The target is a metal-dependent transcriptional regulator from Chloroflexota, possibly one domain of it.

Target sequence: MNVLRRQRLWEVFLHDHLKIEWALIYEFACALEHATAPEVTEALAVFLGEPTVCPRGNPIPSADGSFKPVDGFPLSELEVGGRARVMAVNATATDVLRYLQERAILPGSEVKVLEAAPLQGPLTLLVGNGETALGLSMAEFVLVKRIKP

Starting minibinder: NDLLEEDDEEEEKELKEIMDLIKELFKKLFSSANGKNEKVKEYTVKGELHREEGKLEFEYTVNDYKATLVFRNDQLRVLREAFKARNAQ

Every structure and binding outcome here comes from computation, not from experiment.

Trial 1 makes two replacements in the binder, K36R and A67V. Lys36, in the first helix, has no steady target contact, while Ala67, on the third strand, rests against target Ala35. The pair ranks far worse than the starting design, and the model cannot place the binder reliably. Branched valine may crowd the target loop, though neither replacement is tested alone.

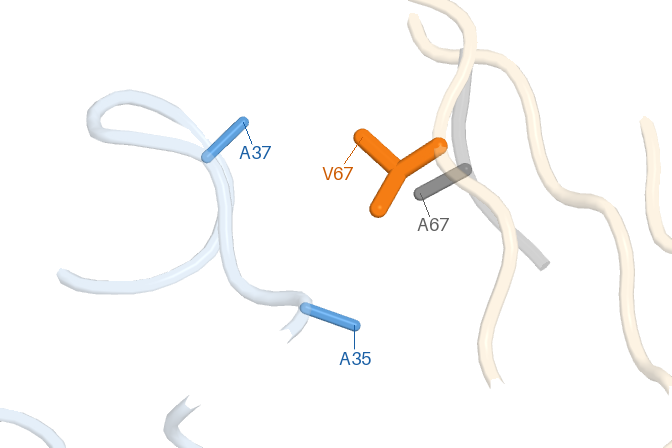
A67V beside target Ala35 and Ala37, with the old side chain gray, the new one orange and target residues blue. These views use one predicted model apiece and draw its polar contacts as dashes; some don't hold up in repeat predictions, and the text doesn't count them.

Trial 2 tries L79A in the second helix, where the leucine touches target Phe28. Computed binding drops sharply, and no dependable pose remains. Alanine is probably too short to cover the aromatic ring.

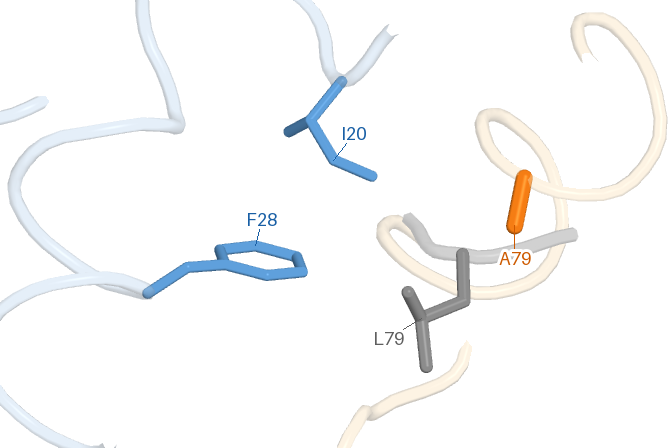
L79A with target Ile20 and Phe28.

Trial 3 combines F26I and K28L in the first helix. Binder Phe26 meets target Trp10, and Lys28 lies along target Phe47. The variant is far less likely to bind, by the model, and its placement is uncertain. Losing the ring against Trp10 could matter, but the two effects cannot be separated.

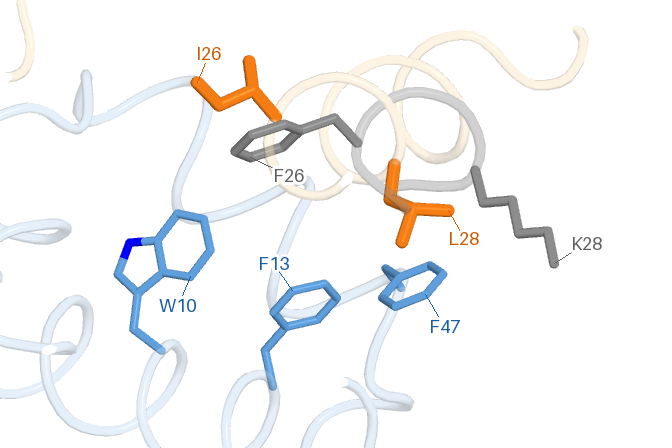
K28L and F26I with target Trp10, Phe13 and Phe47.

In trial 4, F30I changes the first-helix residue that covers target Val40. It ranks worse, with no trustworthy arrangement of the two chains. Isoleucine is also hydrophobic, so the reach or flat shape of phenylalanine may be what counts.

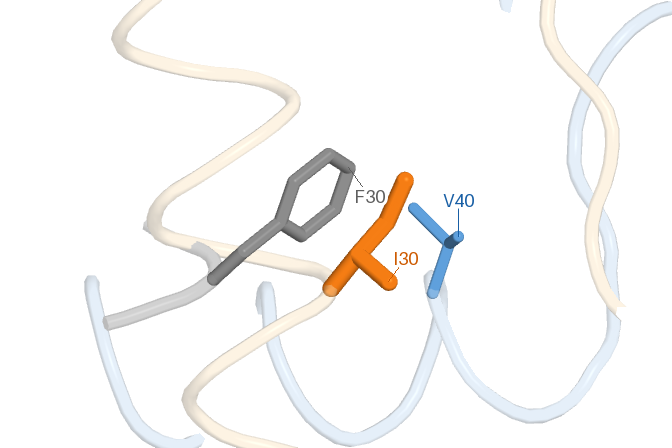
F30I next to target Val40.

Trial 5 reverses a charge with K28E, at the lysine touching target Phe47. Computed binding goes up, and this becomes the running best. Glutamate keeps that contact, and binder Phe71 gains target Leu32. No new salt bridge appears, so the contacts leave the benefit largely unexplained.

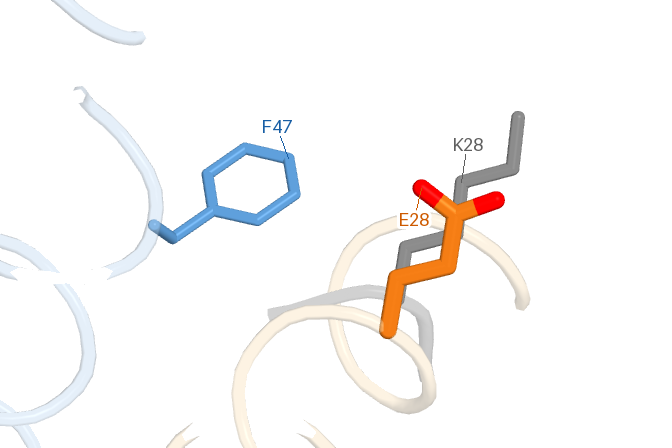
K28E alongside target Phe47.

Trial 6 adds L29M and Y65F. Leu29, in the first helix, touches target Ala43, Leu44 and Phe47, while Tyr65, on the third strand, touches target Ala37. The design ranks far better, and both replacements are carried forward. Met29 keeps the old partners and also reaches target Trp10 and Phe13. Phe65 spreads across target Ala35, Thr36, Ala37 and Val40, although binder Phe71 lets go of Leu32. A flexible methionine and a ring without a hydroxyl plausibly fit these mostly nonpolar surfaces more closely, but this trial cannot divide the credit.

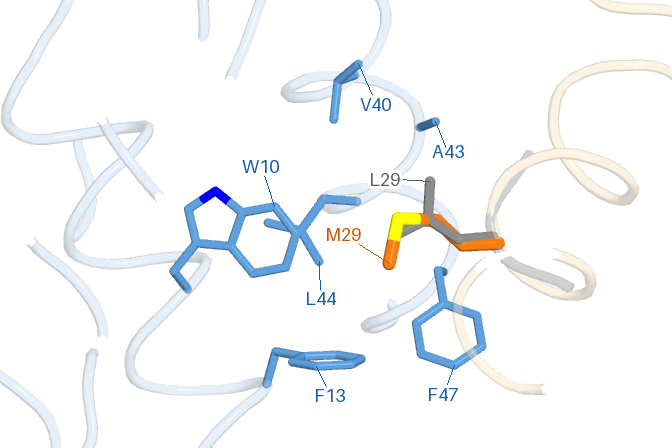
L29M among target Trp10, Phe13, Val40, Ala43, Leu44 and Phe47.

Trial 7 introduces Q75W in the second helix, where glutamine leans on target Phe28. The replacement is predicted to strengthen binding and joins the running best. Tryptophan covers target Phe28, Ala31 and Leu32, suggesting that this hydrophobic patch suits a broad ring better than a polar amide. Binder Phe71 shifts from target Phe28 to Leu32, binder Phe30 gains target Ala43, and Met29 loses target Trp10.

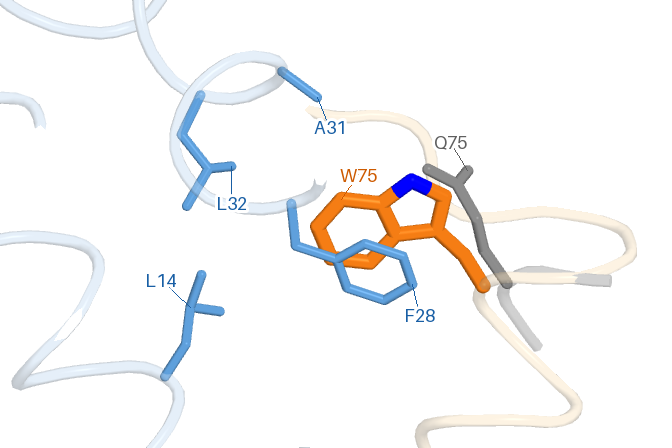
Q75W with target Leu14, Phe28, Ala31 and Leu32.

Trial 8 tests S32P at a first-helix serine that only grazes target Val46. Computed binding is about level, so the running best stands. Proline makes no steady target contact, and target Ala43 trades binder Ala33 for Asn37. Proline often disturbs helices, but this peripheral site seems to absorb it.

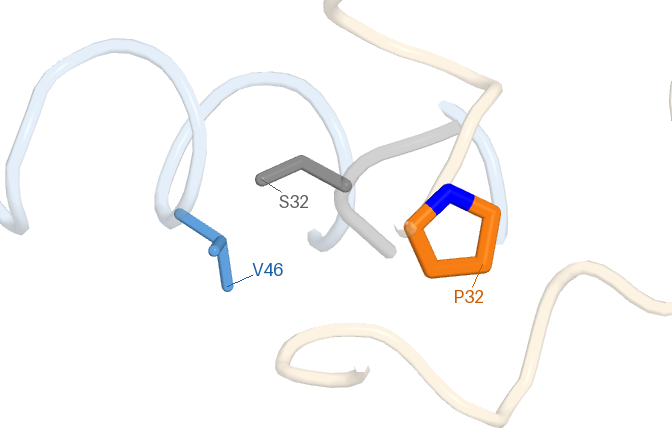
S32P near target Val46.

Trial 9 restores tyrosine with F65Y, where the phenylalanine spans target Ala35, Thr36, Ala37 and Val40. The variant ranks worse. Tyr65 retains only Ala37, while binder Glu28 loses target Phe47 and binder Phe30 loses target Ala43. The hydroxyl probably keeps the ring from settling against the loop. This supports a contribution from Phe65 in trial 6, without establishing the share of Met29.

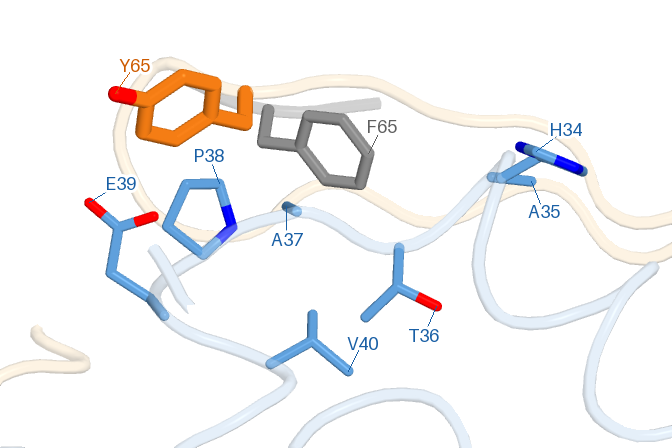
F65Y beside target residues His34 through Val40.

Trial 10 makes S32T, again at the serine on the fringe of target Val46. The ranking is essentially unchanged, and serine stays. Threonine brushes Val46 just as lightly, and binder Lys36 now touches that valine too. Position 32 appears to contribute little.

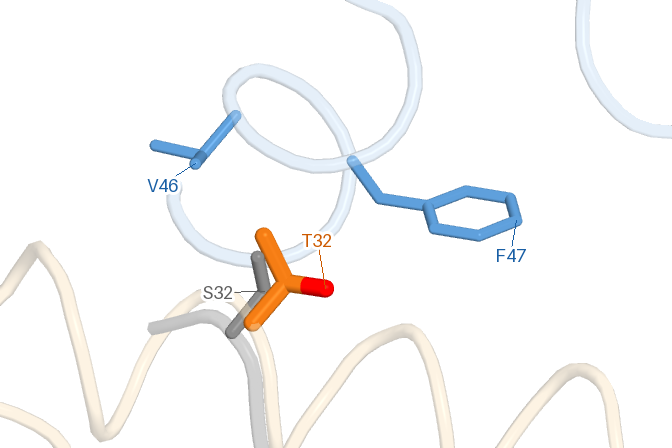
S32T with target Val46 and Phe47.

Trial 11 pairs W75M with A82S in the second helix. Trp75 covers target Phe28, Ala31 and Leu32, and Ala82 sits against target Lys19 and Ile20. Computed binding falls a long way. Met75 keeps only Phe28, while Ser82 touches Lys19 and hydrogen-bonds to its backbone but leaves Ile20. Contacts shift elsewhere too, with binder Leu79 gaining target Leu18 and Phe65 losing target Val40. Reduced nonpolar coverage may outweigh the new hydrogen bond, though neither replacement is isolated.

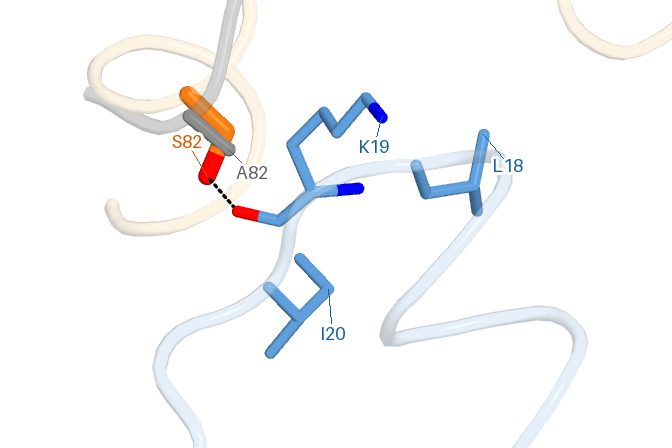
A82S with target Leu18, Lys19 and Ile20.

Trial 12 brings together F65K and R86F. Phe65 lies over the target's Ala35 to Ala37 loop and Val40, and Arg86, in the second helix, contacts target Lys19. The pair is predicted to weaken binding greatly. Phe86 still meets Lys19, but Lys65 merely skims target Glu39, and binder Met29, Ala67 and Phe71 each lose a partner. The missing ring at 65 is the likelier cause, although R86F may contribute.

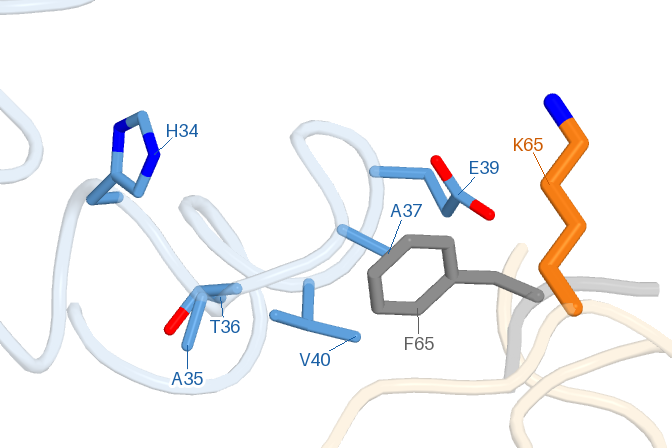
F65K with target His34, Ala35, Thr36, Ala37, Glu39 and Val40.

Trial 13 applies V62A and A82L. Val62, on the second strand, touches target Val40, and Ala82 adjoins target Lys19 and Ile20. The design ranks far worse, and the model finds no convincing complex. Either a gap at 62 or crowding at 82 could be responsible.

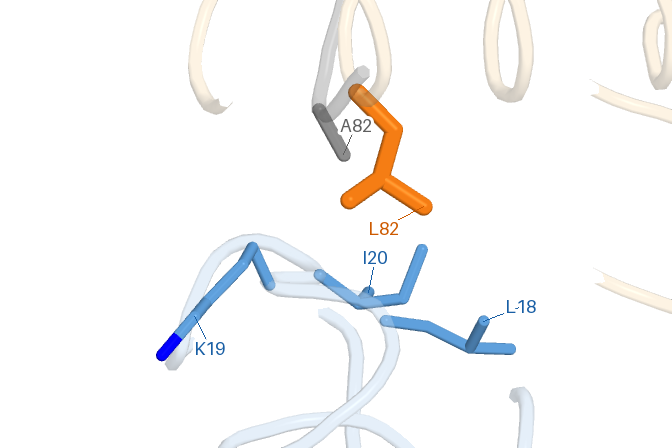
A82L, laid onto the earlier design's pose, with target Leu18, Lys19 and Ile20.

In trial 14, V78A shortens a second-helix residue that contacts target Ile20, Leu24 and Phe28. Computed binding goes down. Alanine holds only Phe28, and although binder Leu79 picks up Ile20, binder Phe30 and Phe65 lose target Ala43 and Val40 respectively. Valine's branches probably fill space that a single methyl group leaves empty.

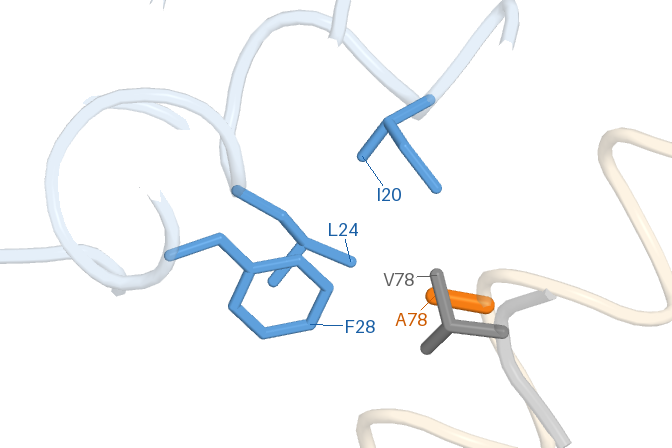
V78A facing target Ile20, Leu24 and Phe28.

Trial 15 takes A82L alone, at the alanine beside target Lys19 and Ile20. The variant is much less likely to bind, by the model, and again has no reliable placement. Leucine is probably too bulky where the helix approaches this target loop. It could account for trial 13 by itself, leaving the effect of V62A unknown.

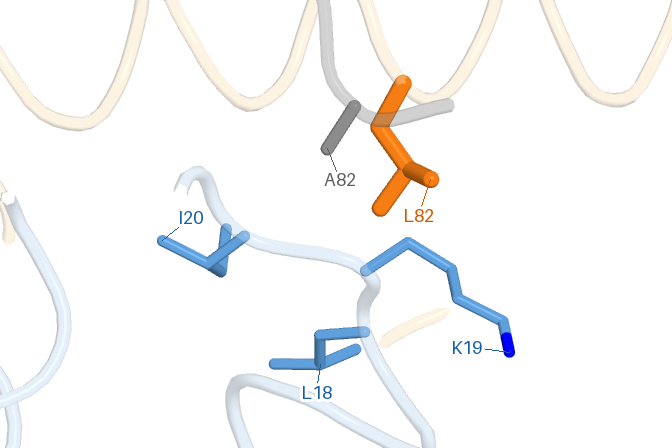
A82L against target Leu18, Lys19 and Ile20.

Trial 16 tries L25F in the first helix, where leucine meets target Phe13 and Leu18. It ranks far worse. The ring keeps both partners and adds target His17 and Phe47, but binder Met29, Phe30 and Phe65 lose target Phe13, Ala43 and Val40 respectively. The larger side chain may gain its local contacts by prying the neighboring surfaces apart.

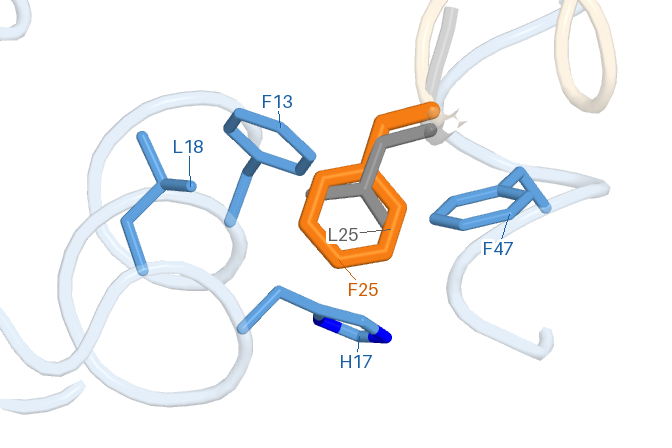
L25F among target Phe13, His17, Leu18 and Phe47.

Trial 17 combines N63D and F65H. Asn63, in a binder loop, sits at the edge of contact with target Glu39, and Phe65 covers target Ala35, Thr36, Ala37 and Val40. Computed binding declines steeply. Asp63 has no steady partner, and His65, like tyrosine, retains only Ala37. A more polar ring probably suits this patch poorly, and aspartate may be repelled by Glu39, but their shares are unresolved.

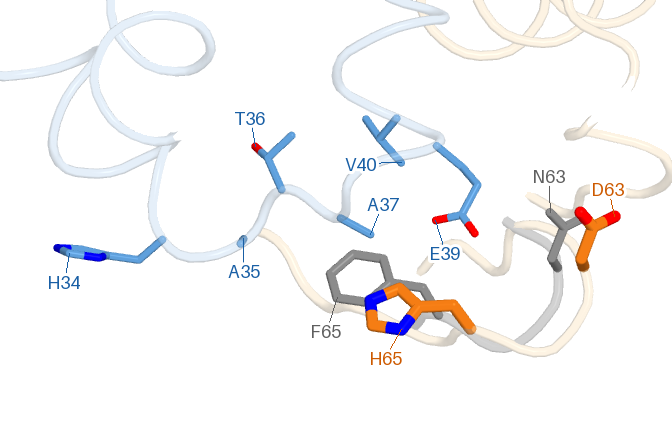
F65H and N63D with target His34, Ala35, Thr36, Ala37, Glu39 and Val40.

The overall best is the design from trial 7, carrying K28E, L29M, Y65F and Q75W. It ranks far better than the start, and its predicted interface is confident.

Final sequence: NDLLEEDDEEEEKELKEIMDLIKELFKEMFSSANGKNEKVKEYTVKGELHREEGKLEFEYTVNDFKATLVFRNDWLRVLREAFKARNAQ

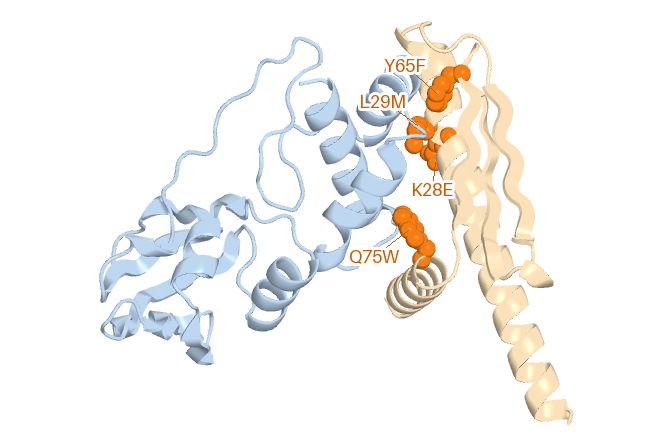
The whole final complex, with the target pale blue, the binder pale orange and side chains that differ from the start as orange spheres.

For this target, the predictions favor a closely fitted, mostly hydrophobic face. On the binder's first helix, they favor leucine at 25 against target Phe13 and Leu18, and phenylalanine at 30 over target Val40 and Ala43. Glutamate is preferred to lysine at 28, while 32 tolerates change. Met29, reaching target Phe13, Ala43, Leu44 and Phe47, and Phe26, against target Trp10, belong to the best design, though neither is tested alone.

On the strands, the preference is for a nonpolar ring at 65, covering target Ala35 to Ala37 and Val40. Nearby, binder Tyr60 hydrogen-bonds to the backbone of target Ala35, and the backbone of binder Thr68 bonds to target His34. On the second helix, the predictions favor tryptophan at 75 over target Phe28, Ala31 and Leu32, valine at 78, leucine at 79, and a small alanine at 82 beside target Lys19 and Ile20.

They argue against polar or charged side chains at 65, isoleucine at 30, trimming 78 or 79 to alanine, and adding bulk at 25 or 82. Extra contacts at one position seem of little value when they disturb the fit elsewhere.